The target is a SiaC family regulatory phosphoprotein domain-containing protein from Campylobacterales. Its site is a largely helical surface where acidic side chains lie among hydrophobic ones.

Target sequence: MNLFHMEQTKFTPEVFLDPEKMEMKFIGKSYPENAFEFYMPILDWIHEFFQKKNHETIKVNFEIVYFNSSSSKVFFDIFDLFEEAQADGSHIVINWIYDSDNDTAEEAGEDFRDDFENLTINLIGK

The binder is a nanobody, with this starting sequence: QVQLQESGGGLVQPGGSLRLSCAASGTDFSDSALGWYRQAPGKERELVASITRLGYTKYAESVEGRFTISRDNVKNTLYLQMNSLKPEDTAMYYCRDIRTNSWGQGTQVTVSS

Backbone model:
């Protein structure tokens, strides 16, 4: 399967999904008019990626500055895919990266970590 | 307190069909990815099928094309339709709420003539 790349816009993040380096990156802002429509190809890619088992650690970086409630629901769906993959034996490390002065982003990361106790979600202030 | 209860197991001839159900209380299945697992005597528990909140499914290679996982969030119930059953499908089948890491007690499926 191929590398998936979407460039950042004013309202949507840059998305890098690299199947050879075992890396996934989400960077920027997430205020799409239709969050499911924007994220559906990303969800489909991630689901396909985890159909094959891999012994290497998959690193996932979320560096989202601001996001709306519909994006938050889709992030939950993305983490749901990671949780399923981990239950089937994948090794996944999620980095939630936020500016240290952004309390809203930090709190969102804490909430996801609490919701997904079985995932490794590292909160990284910068 | 989360409680999961499987049902629908039994004795069936090769080529037959069974439908397993898992009813939940103390949790809302609509918030979770769910799975069916099985354990045959002397073997480790293995994933049979899983389904996410949005309906993405995954199947063990040995059951793909024969088994169908589905969920009914209104009834808070998980299903496994098992067709074209083979003796190697004989196992205890367990329901799992993956998000809460909660397990049912299991239902026995035995495929034998």
């Amino acid at each position: 399967m191929n590398l998936f790349h979407m460039e950042q816009t004013k309202f949507t993040p840059e998305v890098f999904l690299d199947p050879e380096k075992m890396e996934m990156k989400f960077i920027g802002k997430s205020y799409p008019e239709n969050a499911f429509e924007f994220y559906m190809p990303i969800l489909d890619w991630i689901h396909e990626f985890f159909q094959k088992k891999n012994h290497e650690t998959i690193k996932v970086n979320f560096e989202i500055v601001y996001f709306n409630s519909s994006s938050s629901k889709v992030f939950f769906d993305i983490f749901d895919l990671f949780e399923e993959a981990q239950a089937d034996g994948s090794h996944i490390v999620i980095n939630w990266i936020y500016d240290s002065d952004n309390d809203t982003a930090e709190e969102a990361g804490e909430d996801f970590r609490d919701d997904f106790e079985n995932l490794t979600i590292n909160l990284i202030g910068k | 307190q989360v409680q999961l209860q499987e049902s629908g197991g039994g004795l069936v001839q090769p080529g037959g069909s069974l439908r397993l159900s898992c009813a939940a209380s103390g949790t809302d299945f609509s918030d979770s990815a769910l799975g069916w697992y099985r354990q045959a005597p002397g073997k480790e528990r293995e994933l049979v099928a899983s389904i996410t909140r949005l309906g993405y499914t995954k199947y063990a290679e040995s059951v793909e094309g024969r088994f169908t996982i589905s969920r009914d969030n209104v009834k808070n119930t998980l299903y496994l339709q098992m067709n074209s059953l083979k003796p190697e499908d004989t196992a205890m089948y367990y329901c799992r709420d993956i998000r809460t890491n909660s397990w049912g007690q299991g239902t026995q499926v035995t495929v034998s003539s």

Residues are numbered sequentially along each chain, not by an antibody scheme. All structures and binding outcomes here are computer predictions, not measurements.

At the start, the binder's CDR2 loop supplies most of the interface. Its Arg53 forms a salt bridge with target Asp77, and its Tyr56 lies against target Leu43, Asp44, His47 and Leu81. CDR3 reaches target Glu83, Ala87 and Asp115. Each variant is made from the best design so far and compared with it.

The L54P, T57K variant shows greatly improved predicted binding. In CDR2, Pro54 keeps leucine's contact with target Asp77 but leaves Phe36, while Lys57 loses threonine's backbone hydrogen bond to target His47. Binder Lys58 gains a salt bridge with target Glu84. These changes do not readily explain so large a gain, and neither substitution can be credited alone. Both are carried forward.

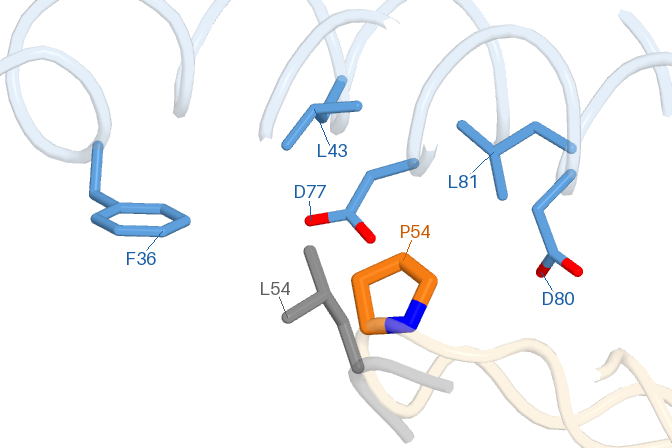
L54P is shown with the old side chain in gray, the new one in orange, and target Phe36, Leu43, Asp77, Asp80 and Leu81 in blue. Dashes in these pictures mark polar contacts in a single prediction; the description keeps to bonds found in a majority of the models.

One would expect the T52I variant to bind far more weakly than the best design so far. Thr52 of CDR2 rests against target Leu81 and Glu84, and with isoleucine the binder has no reliable placement. The position may need threonine's hydroxyl, its smaller size, or both.

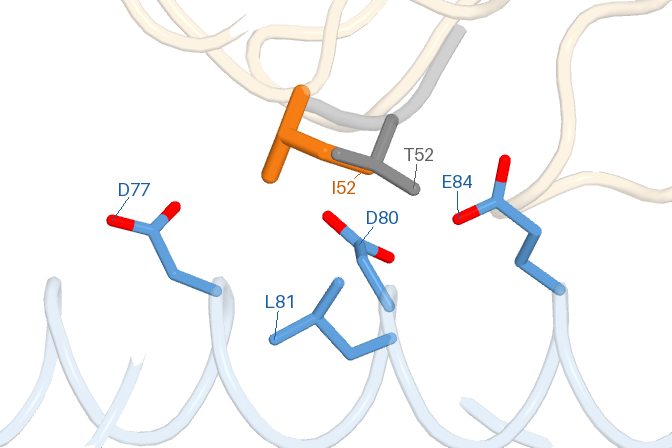
T52I is shown with target Asp77, Asp80, Leu81 and Glu84.

The Y56N variant looks like a large step backward in the predictions. Binder Tyr56 contacts target Leu43, His47 and Leu81 and hydrogen bonds to Asp44, whereas the variant yields no dependable complex. Asparagine can form hydrogen bonds, but it probably cannot replace the ring's reach and hydrophobic surface.

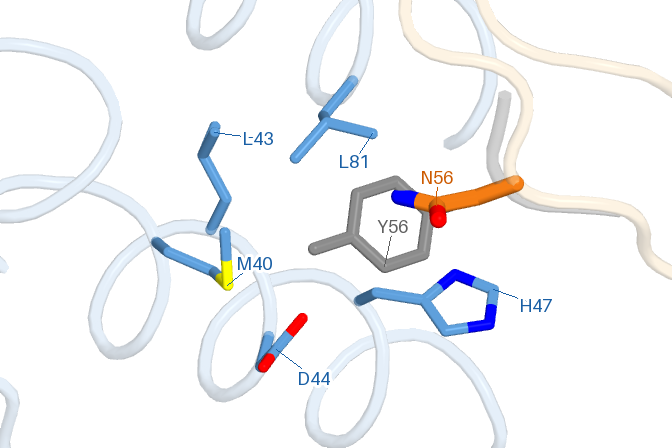
Y56N is overlaid on the earlier pose, with target Met40, Leu43, Asp44, His47 and Leu81.

The I98P variant shows sharply reduced predicted binding. Ile98 of CDR3 lies against target Glu83, Glu84 and Ala87, and its backbone hydrogen bonds to target Asn118. With proline the pose is uncertain. Proline restricts the backbone and lacks an amide hydrogen, so it may distort the loop.

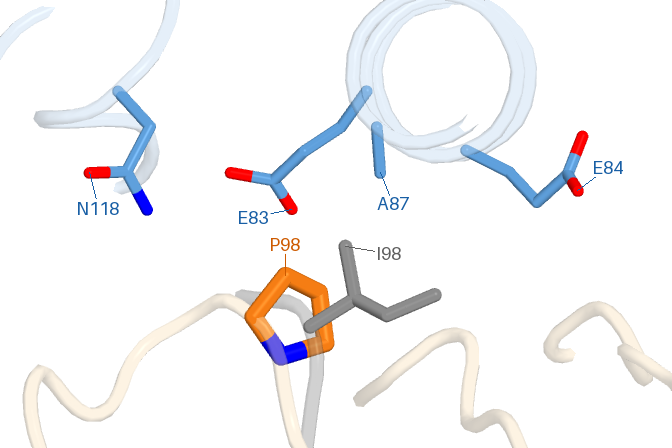
I98P is overlaid on the earlier pose, with target Glu83, Glu84, Ala87 and Asn118.

The N101I variant is expected to bind much more weakly. Asn101 of CDR3 only grazes target Asn118, yet isoleucine leaves the binder without a credible docking position. So slight a contact does not explain the loss, which may arise within the loop itself.

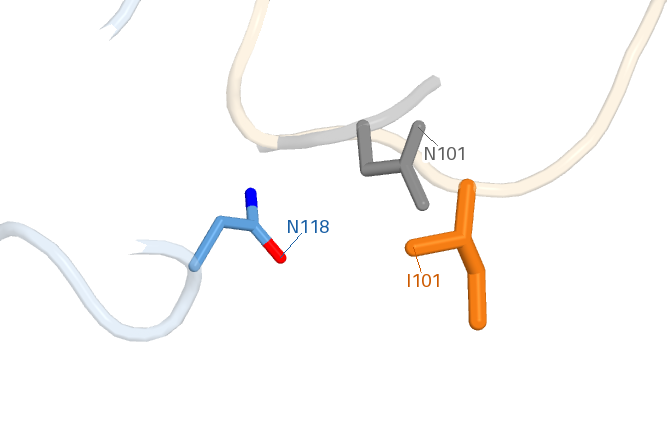
N101I is overlaid on the earlier pose, with target Asn118.

As modelled, A33F is a major setback. Ala33 of CDR1 touches target Glu84 and makes a backbone hydrogen bond to target Asp80. The phenylalanine variant cannot be placed with confidence, perhaps because a backbone this close to the target leaves little room for a ring.

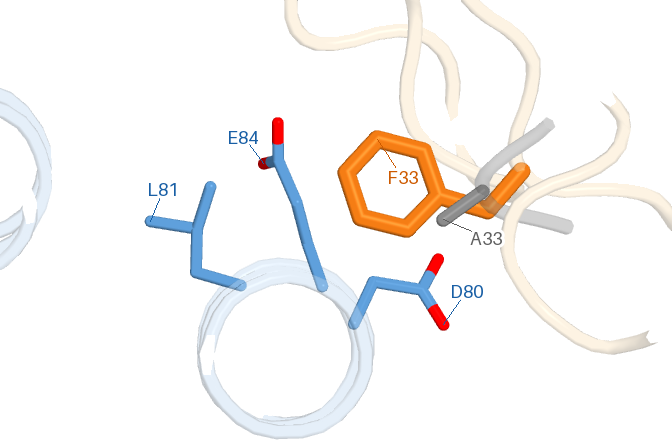
A33F is shown with target Asp80, Leu81 and Glu84.

The D31K variant shows much poorer predicted binding. Asp31 of CDR1 makes only marginal contact with target Phe76 and Asp80, and lysine gives no settled pose. A positive charge might seem suited to this acidic site, and the contacts do not explain why it fares badly.

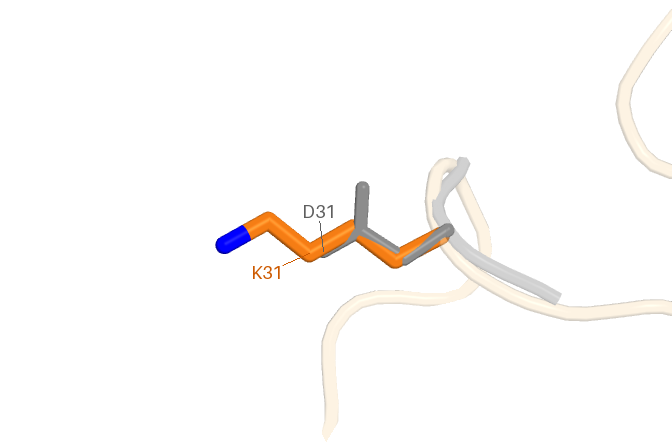
D31K is shown with no target residue close enough to be drawn.

One would expect the K58W variant to bind more tightly, and it becomes the best design so far. Lys58 of CDR2 forms salt bridges with target Glu84 and Asp88. Tryptophan instead lies against target His47 and Gln51 and hydrogen bonds to His47. The pose shifts, giving hydrogen bonds from binder Ser50 to target His47 and from binder Thr52 to target Asp77, while binder Ala33 trades its hydrogen bond to target Asp80 for packing. The new arrangement apparently outweighs the lost charge pairs.

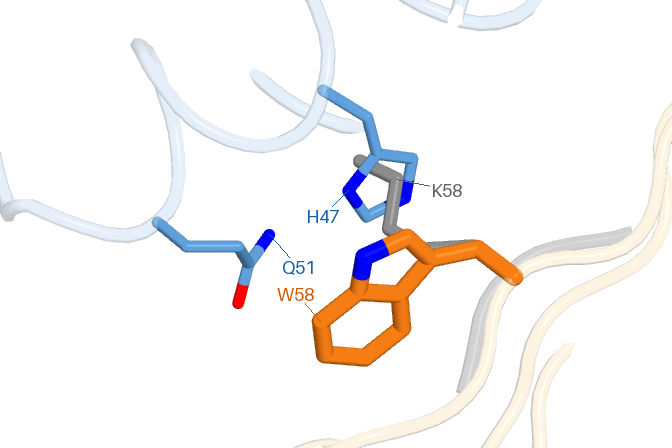
K58W is shown with target His47 and Gln51, the old binder overlaid on the new pose.

The S50N, R96L variant looks far worse in the predictions and has no trustworthy pose. Before the change, binder Ser50 hydrogen bonds to target His47 and Glu84, while binder Arg96 bonds to the backbone of target Ala87 and pairs with Asp88. Leucine cannot make arginine's polar interactions, and asparagine may fit poorly in serine's space. Either could be responsible.

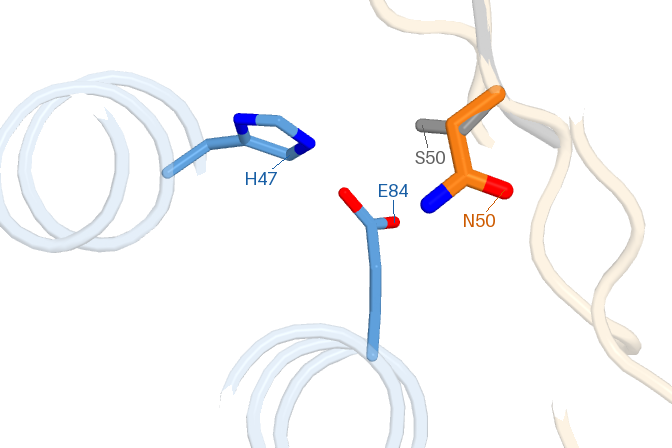
S50N is overlaid on the earlier pose, with target His47 and Glu84.

The A33L variant shows greatly reduced computed binding. Binder Ala33 now sits against target Asp80, and leucine leaves the complex poorly defined. As with phenylalanine, the likely difficulty is excess bulk.

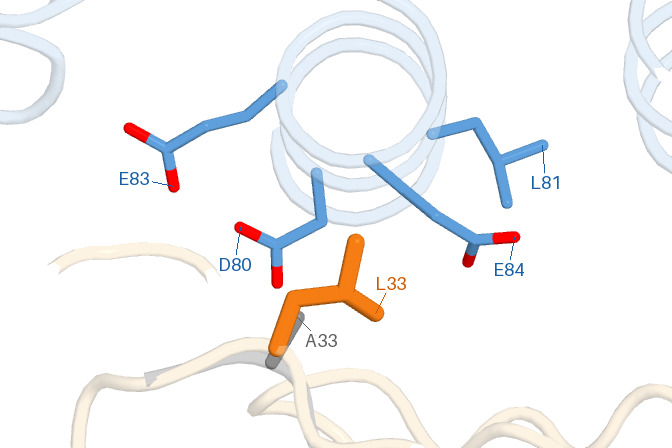
A33L is overlaid on the earlier pose, with target Asp80, Leu81, Glu83 and Glu84.

The Y56L, R99L variant is expected to bind far more weakly, and its placement is unreliable. Binder Tyr56 contacts target Met40, Leu43, Asp77 and Leu81 and hydrogen bonds to Asp44, while binder Arg99 makes a backbone hydrogen bond to target Asn118. Losing tyrosine's ring and hydroxyl is a plausible cause, consistent with Y56N, although R99L may contribute.

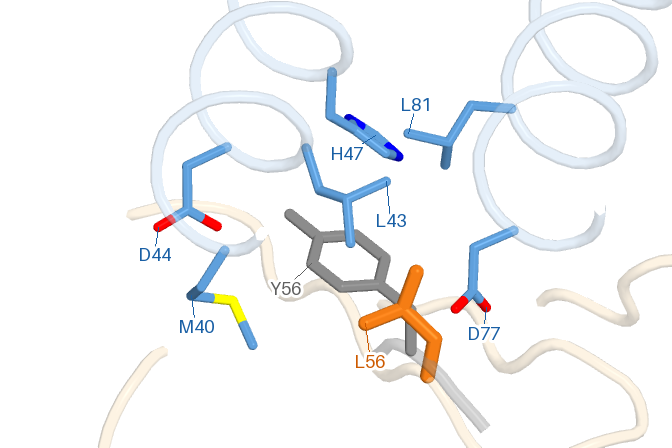
Y56L is overlaid on the earlier pose, with target Met40, Leu43, Asp44, His47, Asp77 and Leu81.

In the model, G55R is a large step backward. Gly55 of CDR2 merely brushes target Asp77. Arginine reaches target Phe36 and makes a backbone hydrogen bond to Asp77, but binder Ala33 and Arg53 lose their packing against target Asp80, and Arg53 loses a salt bridge with target Glu83. The local gains seem to come at the neighbors' expense.

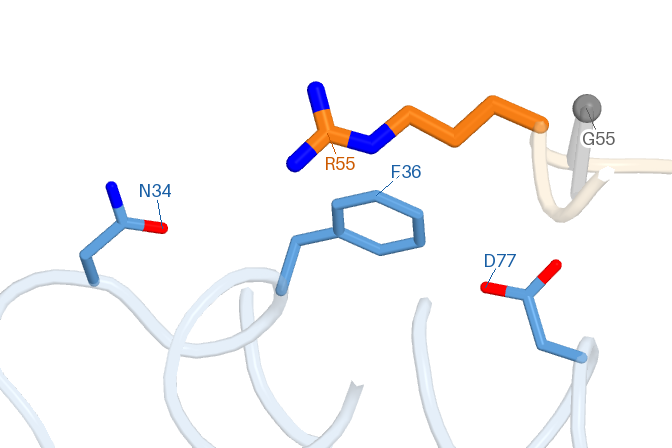
G55R is shown with target Asn34, Phe36 and Asp77.

The P54Y variant shows improved predicted binding and is carried forward. Binder Pro54 touches target Phe76 and Asp77. Tyrosine keeps both, extends to target Phe36 and Lys73, and adds a backbone hydrogen bond to Asp77. Its broad ring probably covers this partly aromatic patch well enough to offset losses elsewhere, including the salt bridge between binder Arg53 and target Glu83.

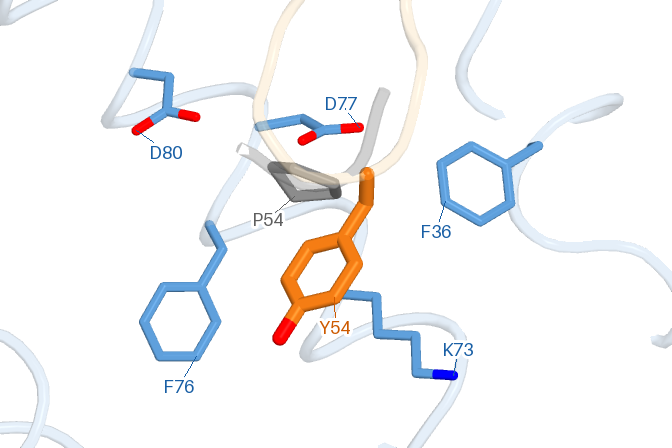
P54Y is shown with target Phe36, Lys73, Phe76, Asp77 and Asp80.

One would expect the A33E, T52Q variant to bind much more weakly. Where binder Ala33 rests against target Asp80, glutamate brings a negative charge close to both Asp80 and Glu83. Binder Gln52 retains threonine's packing but exchanges a hydrogen bond to target Asp77 for one to Glu84. Repulsion and crowding are plausible, although the two substitutions cannot be separated.

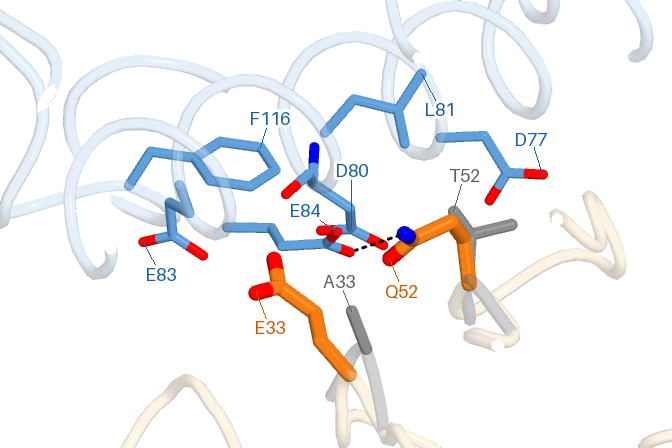
T52Q and A33E are shown with target Asp77, Asp80, Leu81, Glu83, Glu84 and Phe116.

The W58F variant looks like a severe loss in predicted binding. Binder Trp58 spans target His47 and Gln51, whereas phenylalanine reaches only His47. Binder Ser50 also loses its hydrogen bond to that histidine. An aromatic ring alone appears insufficient, and the larger indole may help to hold the neighboring contacts in place.

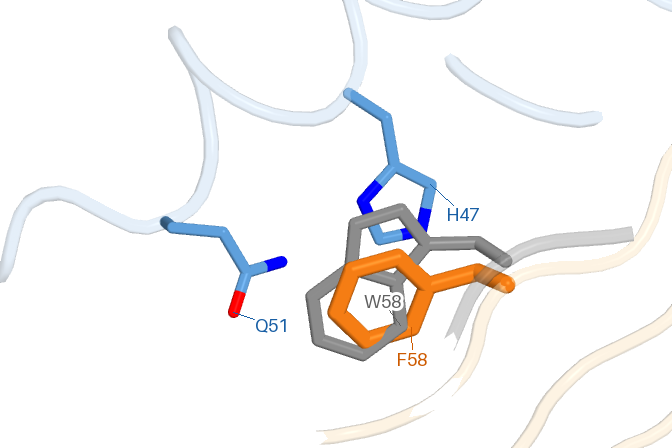
W58F is shown with target His47 and Gln51.

The I98F variant shows stronger computed binding and becomes the best design so far. Both side chains lie against target Glu84, so the direct contact does not explain the gain. Elsewhere, hydrogen bonds return between binder Ser50 and target Glu84, binder Arg96 and the backbone of target Ala87, and the backbone of binder Arg99 and target Asn118. Phenylalanine may seat CDR3 more favorably.

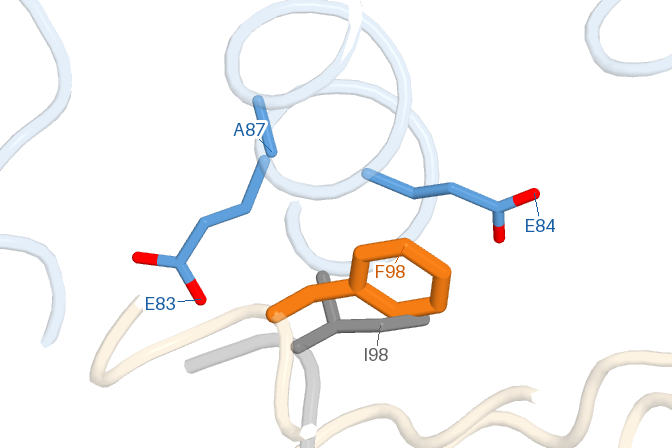
I98F is shown with target Glu83, Glu84 and Ala87.

The S50G, G55R variant is expected to bind far less tightly, and it adopts a different pose. Binder Gly50 lacks serine's hydrogen bonds to target His47 and Glu84 and only skims Phe36. Binder Arg55 finds no steady partner, where glycine lightly touches target Asp77. Because G55R is already unfavorable alone in an earlier design, the cost of S50G remains unknown.

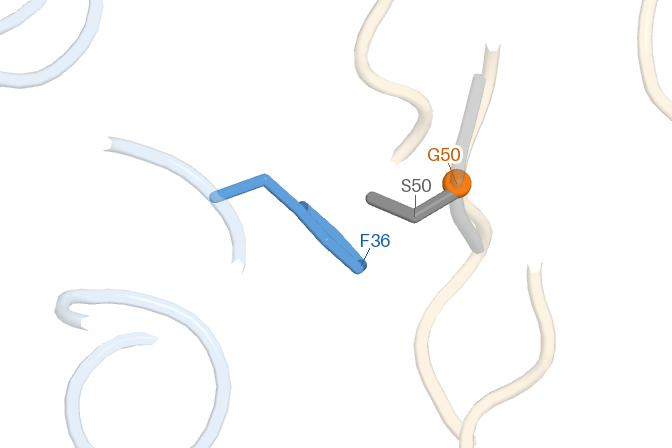
S50G is shown with target Phe36, the old binder overlaid on the new pose.

By prediction, A33R is a substantial setback. In place of alanine's contact with target Asp80, arginine touches target Leu81, hydrogen bonds to His47 and forms a salt bridge with Glu84. However, binder Tyr37 and Ser50 lose hydrogen bonds to target Asp88 and Glu84, respectively, and binder Thr52 loses its packing against target Asp80. Even a complementary charge seems unable to compensate for bulk here.

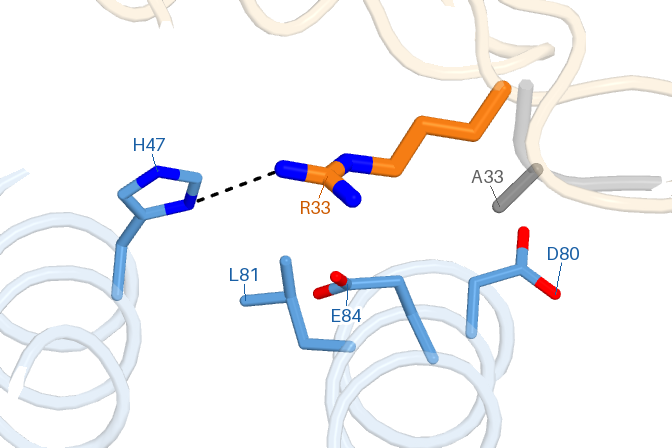
A33R is shown with target His47, Asp80, Leu81 and Glu84.

The S32K variant shows essentially unchanged predicted binding and is not kept. Ser32 of CDR1 scarcely meets target Asp80, and lysine only grazes Asp80 and Glu83. Binder Arg53 gains a salt bridge with target Asp115 but leaves Phe116, while binder Asp31 approaches the like charge of Asp115. These effects may cancel.

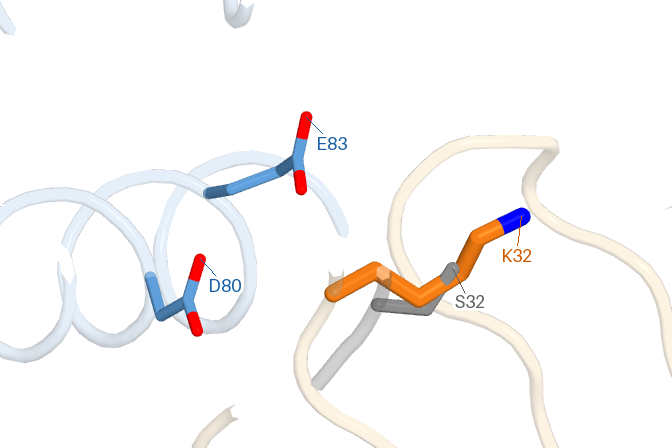
S32K is shown with target Asp80 and Glu83.

The best design overall carries L54Y (by way of proline), T57K, K58W and I98F. It is predicted to bind far better than the starting design, with a confidently modelled interface.

Final sequence: QVQLQESGGGLVQPGGSLRLSCAASGTDFSDSALGWYRQAPGKERELVASITRYGYKWYAESVEGRFTISRDNVKNTLYLQMNSLKPEDTAMYYCRDFRTNSWGQGTQVTVSS

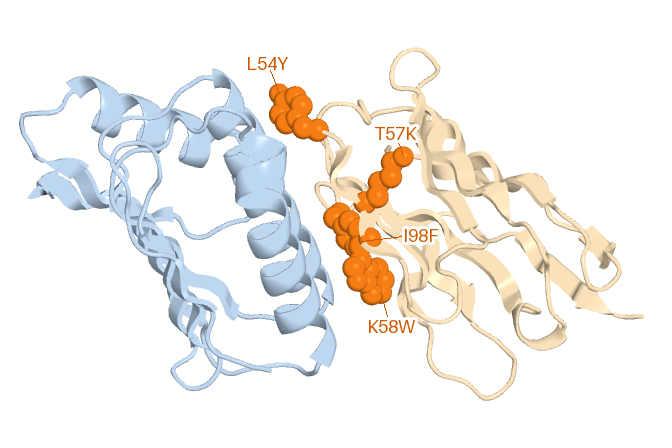
The final complex is shown with the target in pale blue, the binder in pale orange, and the side chains that differ from the start as orange spheres.

Against this target, the predictions favor an interface centered on CDR2, with large aromatic side chains that also allow hydrogen bonding. Binder Tyr54 covers target Lys73, Phe76 and Asp77. Binder Tyr56 lies against target Met40, Leu43 and Leu81 while bonding to Asp44, and binder Trp58 spans target His47 and Gln51. Between them, the binder's small polar Ser50 and Thr52 supply hydrogen bonds, and its Arg53 pairs with target Asp80. In CDR3, phenylalanine is preferred at position 98, and Arg96 pairs with target Asp88. The individual importance of binder Ser50, Arg53, Lys57 and Arg96 is not established.

The predictions also favor keeping the binder's Ala33 and Gly55 small and retaining its Asp31 and Asn101, despite their slight contacts. They disfavor smaller side chains at binder positions 56 and 58, isoleucine at 52 and proline at 98. Although the site is acidic, a positive charge at binder position 31, 32, 33 or 55 brings no predicted gain, so fit appears to matter more than added charge.